# A minibinder at the surface of a ChrR-like cupin domain

A tyrosine stands on one strand of the target, a ChrR-like cupin domain-containing protein from Pseudomonadota, in a site that also holds histidines and proline-rich loops. A 94-residue minibinder was edited against this site. All structures and outcomes were computed, and none was tested experimentally.

Target sequence: MLNMNFQESIIIQTEKQEWQPSPASTVFRKQLAREDKESGHATSIVQYVAGASFPEHPHPTGEEILVLSGIFSDETGDFGSGTYIRNPPGSHHAPFSKDGCIIFVKLCQFDPADRQTVRINIFESLEKEASDKITEVSLHQFESKRTSLLSIPAGETPYLRNKPGGVELLIVSGKLSTHSEDWPVNTWIRTPHCDYDLQPVNDDTILLIKSGHLPL

Starting binder: NKAFEKLKKAMKEFLADDKKHGKKHHKKHHKKEFKEIMKSMESMMENPDVPEEEFQKLDEFLKSMEEFKDDPAYQKFKEAFQLAMGLMYTRMLQ

Folding the sequences together gives this model.
């Protein structure tokens, strides 16, 4: 069991974590949350080295991916940095990465009734919504569960306090700060209350945010 | 381990069902291949440090069974086999 108490606030600066080997020589991980069982809940940062390739297989319990760097590919296309990918329960794909990539991945935590497939580049989505104000762009929603982007222009302060059901976020670019801490890019935060005293951001900042999914 | 037991059951049912689709095929002709692939699958499911070549063998095995694509018992086996591959892939990302 790793970070499976959803009543606790967790902050991980993933750039400080070491890459850990996986059963495949071409795949490395930074584990963030994990159930100790086959097809258990998992949230990780994953590296595919150049040439990683896997045969077609199902995802009976689903997966979500955000491409952090490089190109992640399957039979439906090549997906560069900033691409949000949802492969619903029961889907199949044959993933590969010719030149390597790093992805943020969530596994085995999806409702089987949620059968939506998603492929959205977050930077293209934000360009279409261009604004000098805080902007939220929806990537996926099913019942109370929401995945979105929050674009925060320099000088603005995000409103994350007291969200019912908590929040999980990844800092995609820029950084967040409190009075006592800076949370750089690739910091992962999961919290039931989000009562941090966040400061105005110094640089344009983009967050991937999930809410309504935590079993509180 | 439950997924491997389901896979073993589906394999036994496919091999025991000597029904044919199309002109001809011999399930017994493949028994050695099935033995070898099941050993590989079991080893991969139990051992986290498996060479990438073993994943290629799984894919090549399924390609070599194309002649059975219209056999319902083969389709059940293929589904269980691909599920086991998906579980091993998922484990790599955990």
């Amino acid at each position: 069991m790793l970070n499976m108490n959803f009543q606790e606030s967790i902050i991980i600066q993933t750039e400080k974590q070491e890459w850990q080997p996986s059963p495949a020589s071409t795949v490395f991980r930074k584990q963030l949350a994990r159930e100790d069982k086959e097809s258990g809940h998992a949230t990780s940062i994953v590296q595919y080295v150049a040439g990683a390739s896997f045969p077609e297989h199902p995802h009976p319990t689903g997966e979500e991916i955000l491409v952090l760097s490089g190109i992640f590919s399957d039979e439906t296309g090549d997906f560069g940095s900033g691409t949000y990918i949802r492969n619903p329960p029961g889907s199949h794909h044959a993933p590969f990465s010719k030149d390597g990539c790093i992805i943020f991945v969530k596994l085995c935590q999806f409702d089987p009734a949620d059968r939506q497939t998603v492929r959205i580049n977050i930077f293209e989505s934000l360009e279409k919504e261009a604004s000098d104000k805080i902007t939220e762009v929806s990537l996926h929603q099913f019942e109370s569960k929401r995945t979105s982007l929050l674009s925060i222009p320099a000088g603005e302060t995000p409103y994350l306090r007291n969200k019912p059901g908590g929040v999980e976020l990844l800092i995609v670019s820029g950084k967040l700060s409190t009075h006592s801490e800076d949370w750089p890019v690739n910091t992962w935060i999961r919290t039931p209350h989000c009562d941090y005293d966040l400061q105005p951001v110094n640089d344009d900042t983009i967050l991937l945010i999930k809410s309504g999914h935590l079993p509180l | 381990n439950k997924a491997f037991e389901k896979l073993k059951k589906a394999m036994k049912e496919f091999l025991a069902d000597d029904k044919k689709h199309g002109k001809k095929h011999h399930k017994k002709h493949h028994k050695k291949e099935f033995k070898e692939i099941m050993k590989s699958m079991e080893s991969m499911m139990e051992n986290p440090d498996v060479p990438e070549e073993e994943f290629q063998k799984l894919d090549e095995f399924l390609k070599s069974m194309e002649e059975f694509k219209d056999d319902p018992a083969y389709q059940k086996f293929k589904e269980a086999f691909q599920l086991a591959m998906g579980l091993m892939y998922t484990r790599m990302l955990q």

In the starting model, binder Y89, on helix 4, hydrogen-bonded to that tyrosine, target Y48, and lay against target F54, H57, H59 and P95. Binder M92 and L93 made hydrophobic contacts nearby. Each mutant was compared with the reference, the best design up to that point.

## Helix 4 and the chain ends

The first mutant was I37L+L83M. Binder I37, in helix 2, had no lasting target contact, while L83, in helix 4, rested on target P60. The pair was predicted to be neutral and was not kept. L37 also made no stable contact, and M83 reached target P58 as well as P60, with no evident benefit.

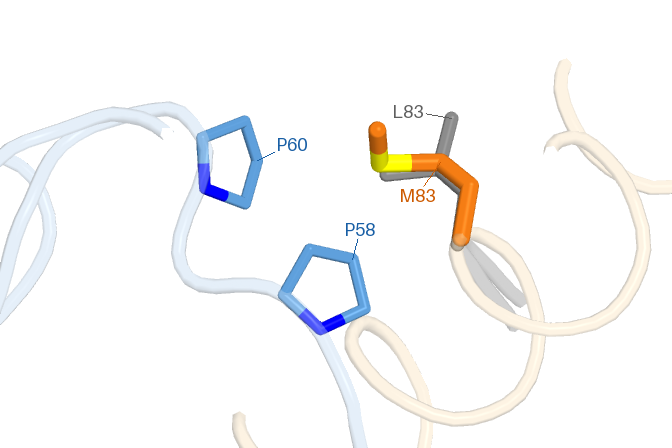
L83M beside target P58 and P60, with the old side chain in gray, the new one in orange and target residues in blue. Dashes in these pictures mark polar contacts in a single prediction; the text goes by what most predictions agree on, which may be fewer bonds.

Q82N shortened a helix 4 glutamine that only grazed target E56, H57, P58 and H92. Computed binding went down, and the edit was dropped. The mutant could not be placed reliably, and such faint original contacts did not explain the loss.

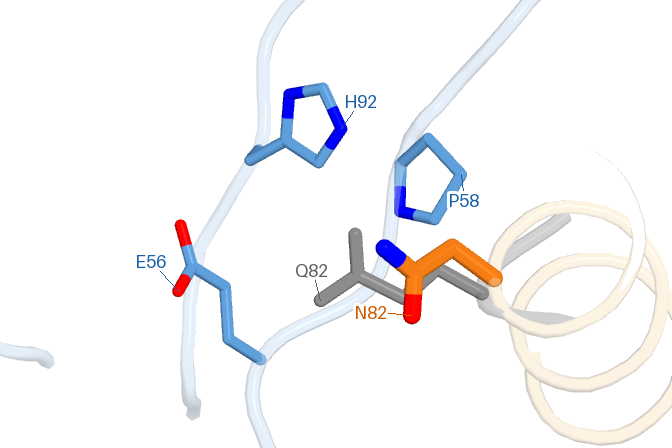
Q82N with target E56, P58 and H92.

In L87V+T90V, both on helix 4, the leucine had lain against target E38 and the threonine had brushed L107 and C108. The modelled interface improved, making this the new reference. V87 kept the E38 contact, V90 settled against C108, and the backbone of binder K2 and A3 gained hydrogen bonds to E38. Replacing the threonine hydroxyl with a methyl probably suited the nonpolar patch.

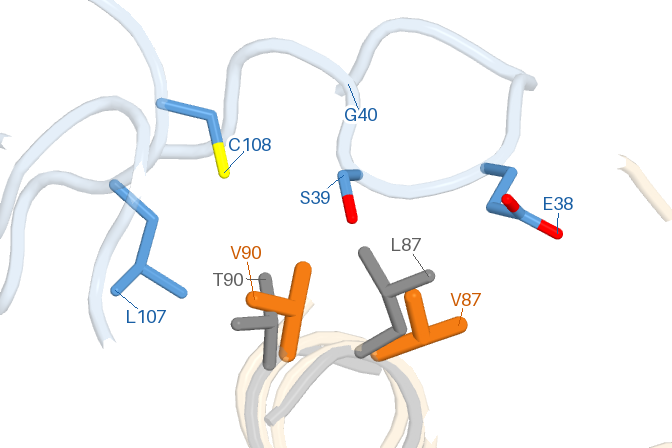
L87V+T90V with target E38, L107 and C108.

V50L+Q94Y altered the loop before helix 3 and the C-terminus. Binder V50 had contacted target P23 and bonded to it backbone to backbone; Q94 had made backbone hydrogen bonds with target R29 and Q31 and touched R34 and A42. The combination was predicted to be deleterious and was discarded. Its placement was uncertain, and either larger side chain might have caused crowding.

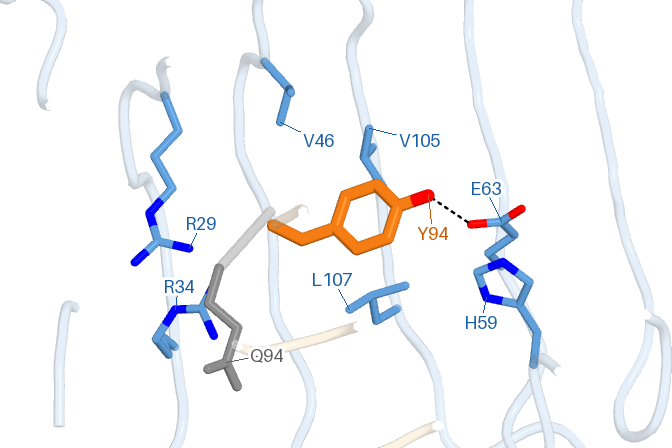
Q94Y with target R29, R34, V46 and L107.

A3G+R91E replaced a helix 1 alanine with a backbone hydrogen bond to target E38, and a helix 4 arginine that touched target P23 and had a backbone bond with R29. Computed binding fell steeply, so the reference stood. No dependable arrangement emerged. Glycine may have loosened helix 1, or the new negative charge may have been repelled by target E38.

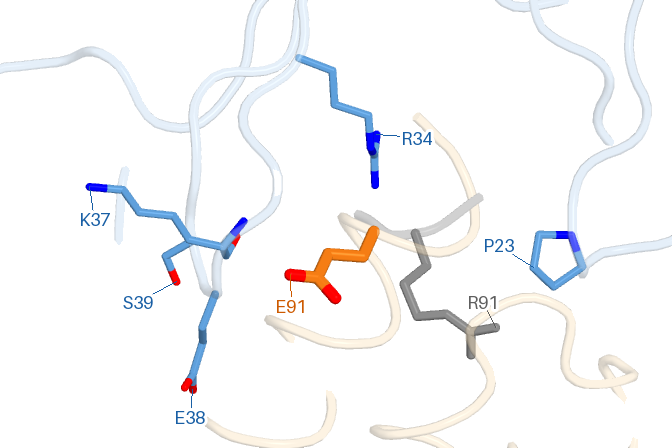
R91E with target P23, R34, K37 and E38.

## Helix 3 and its neighbours at the interface

N1D+E52Q changed the binder's first residue, which skimmed target E38, and a helix 3 glutamate then in marginal contact with target T26, G51 and S53. The modelled interface improved greatly, and this mutant became the reference. D1 formed a backbone hydrogen bond with E38. Binder Q52 hydrogen-bonded to T26 and the S53 backbone and lay against target A52 and S53, while binder D49 and V50 engaged target S25. Unlike a charged glutamate, an amide can both donate and accept hydrogen bonds, which plausibly suited this uncharged patch.

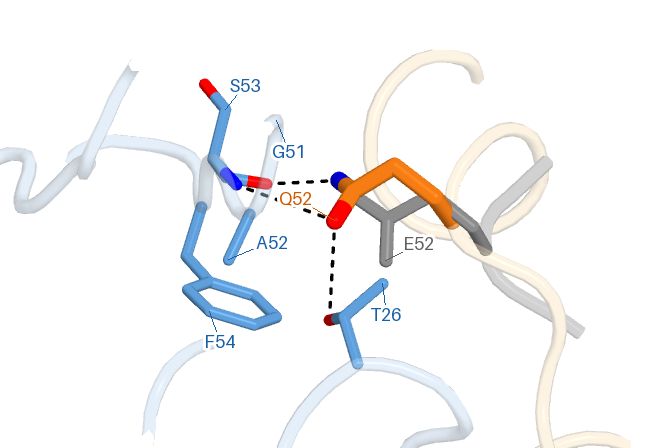
E52Q with target T26, G51, A52 and S53.

M92A+Q94Y edited the binder's C-terminal end. M92 had nestled against target A24, V27 and F54, with a backbone bond to R29, and Q94 had engaged Q31 and R34. The pair was predicted to be strongly deleterious and was set aside. The binder's position was again unresolved. Alanine probably left the methionine's space unfilled, although the tyrosine could also have been responsible.

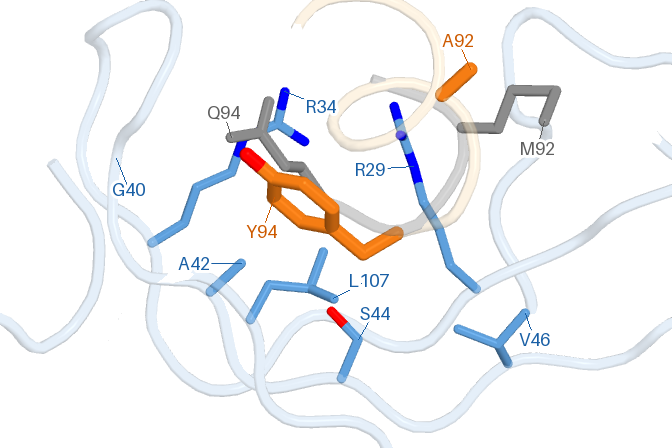
M92A+Q94Y with target R29, R34, A42 and S44.

M85I replaced a helix 4 methionine resting on target P55. Computed binding went up, and the edit entered the reference. I85 kept P55 and added target H57, so a compact, branched side chain seemed to fit these rings better than a flexible one.

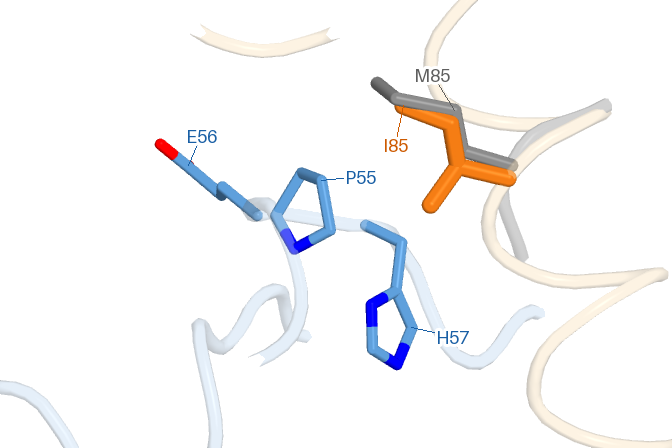
M85I with target P55, E56 and H57.

D1N restored the original first residue, where the aspartate by now only grazed target E38. The modelled interface was essentially unchanged, and D1 stayed. The asparagine's contact was equally faint, pointing to E52Q as the source of the earlier gain.

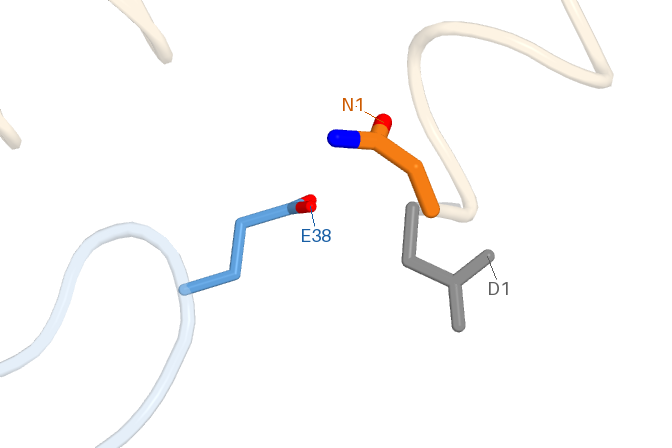
D1N beside target E38.

## The target's proline-rich loops

L58I+Q82S changed a helix 3 leucine lying on target P55 and the glutamine skirting target E56, H57, P58 and H92. The modelled interface deteriorated, and neither edit was retained. I58 still met P55 and S82 brushed H57 and P58, but binder D59 left P55 and Y89 lost its close contact with the Y48 ring. As with Q82N, a shorter residue at 82 may have been unfavourable, though L58I could have contributed.

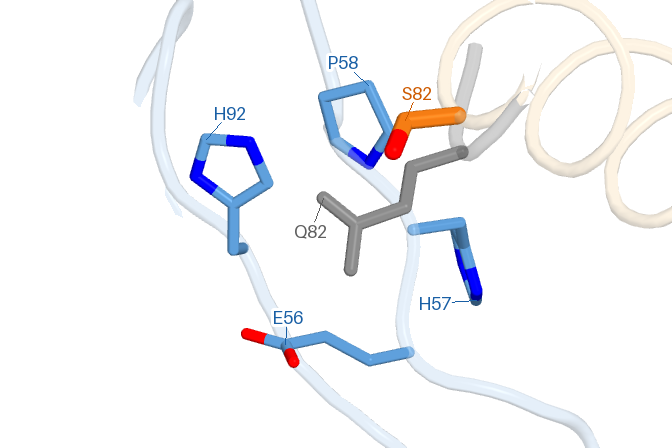
Q82S with target E56, H57, P58 and H92.

L83M was then tested alone, with the leucine now covering both target P58 and P60. Computed binding held about level, so leucine remained. Methionine met the same prolines, suggesting that either hydrophobic side chain sufficed.

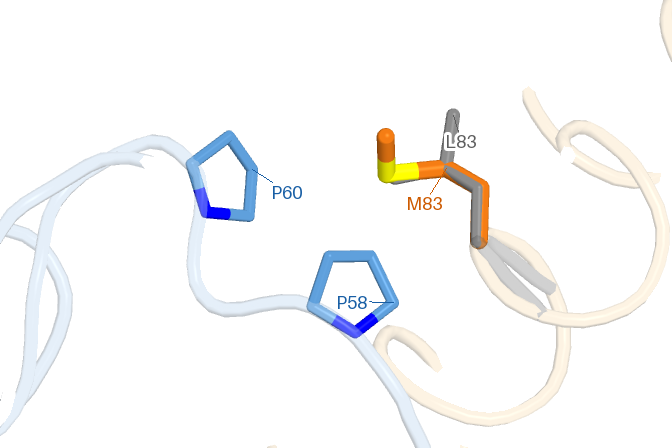
L83M with target P58 and P60.

In V50S+G86V, binder V50 had rested on target P23 and made backbone bonds with P23 and S25, while G86, in helix 4, lay just within reach of target H57 and P58. Computed binding dropped sharply, and the mutant was rejected. S50 kept the backbone bonds but lost the nonpolar contact. V86 pressed on P58 and P60, and binder Y89 left target Y48 and P95, bonding to E63 instead. Added bulk at 86 may have displaced helix 4, but the edits were not separated.

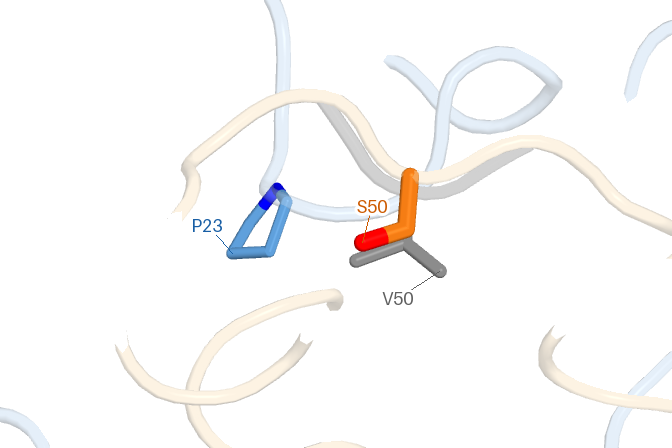
V50S beside target P23.

## The C-terminal end of the binder

V87L reverted the helix 4 valine that lay against target E38. It was predicted to be neutral, and valine was kept. Leucine made the same contact, implying that T90V had supplied the benefit when the two positions changed together.

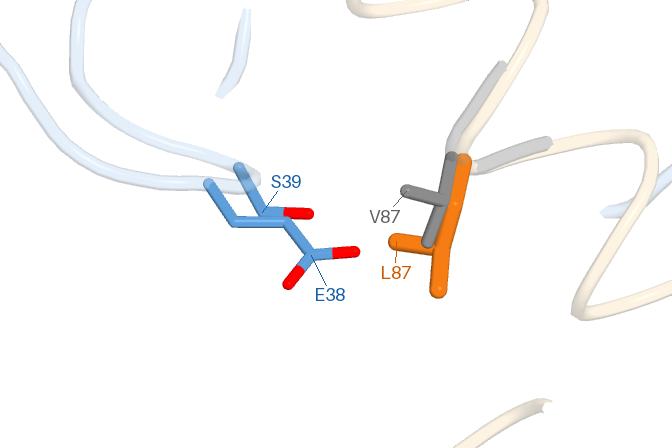
V87L with target E38 and S39.

F55M+M92G replaced binder F55, which reached from helix 3 to target A24, F54 and P55, and M92, seated against target A24, V27 and F54. The modelled interface deteriorated severely, leaving the reference in place. M55 lost A24, and G92 made only a backbone bond with target S22. Binder Y89 again shifted from Y48 to E63. As with alanine at 92, lost hydrophobic filling was a likely cause, although the aromatic ring at 55 had gone too.

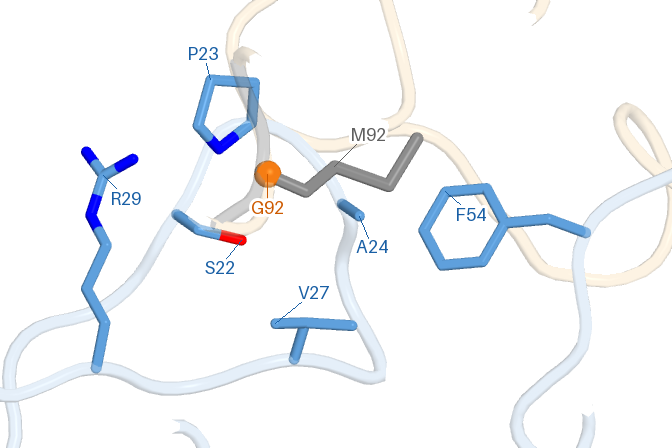
M92G with target S22, A24, V27, R29 and F54.

Q94M replaced the terminal glutamine, which had a backbone bond with target Q31 and touched R34 and A42. Computed binding hardly moved, and the edit was not adopted. M94 preserved the Q31 bond and A42 contact, exchanging R34 for target K37, E38 and S39. The glutamine amide thus appeared dispensable.

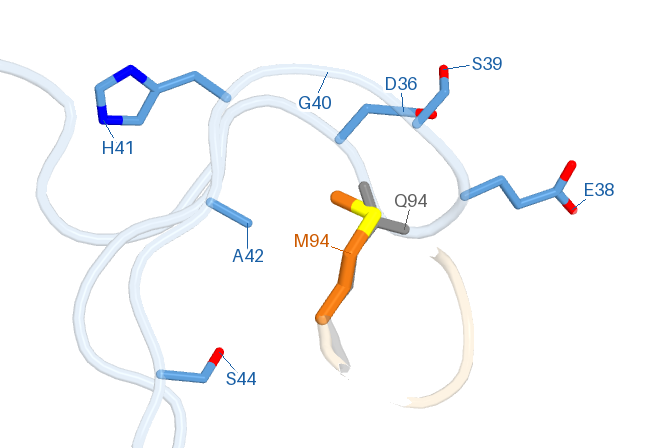
Q94M with target E38, S39 and A42.

## What the target wants from a binder

The best design carried N1D+E52Q+M85I+L87V+T90V. Its interface was modelled with confidence, and its predicted binding far exceeded that of the start.

Final binder: DKAFEKLKKAMKEFLADDKKHGKKHHKKHHKKEFKEIMKSMESMMENPDVPQEEFQKLDEFLKSMEEFKDDPAYQKFKEAFQLAIGVMYVRMLQ

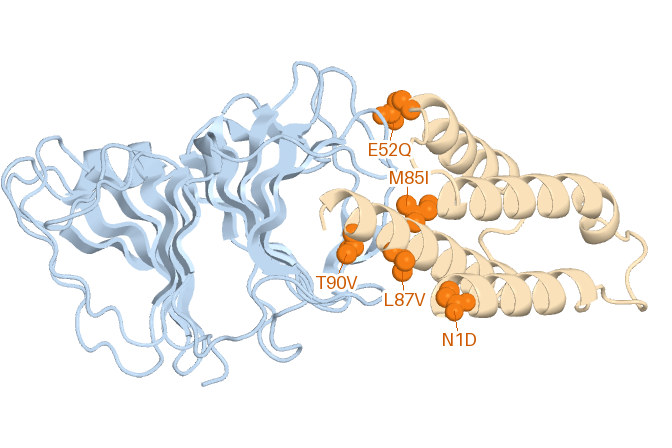
The final complex, with the target in pale blue, the binder in pale orange and side chains that differ from the start as orange spheres.

The predictions favoured an interface carried by the end of binder helix 4: Y89 against target Y48, a long hydrophobic residue at 92 against target A24, V27 and F54, and L93 against target V46, V105 and L107. Y89 and L93 were never edited, so their importance was inferred from contacts. The preferred additions were isoleucine at binder 85 beside target P55 and H57, valine at 90 beside C108, and glutamine at 52 for hydrogen bonds with T26 and S53. Binder positions 1, 83, 87 and 94 tolerated the alternatives tested singly.

The predictions disfavoured shortening binder Q82. With less certainty, because these edits came only in pairs, they also argued against small residues at 92, bulk at 86, glycine at 3, glutamate at 91, tyrosine at 94 and replacement of V50, F55 or L58. Every mutant seen to loosen binder Y89 from target Y48 had lower computed binding.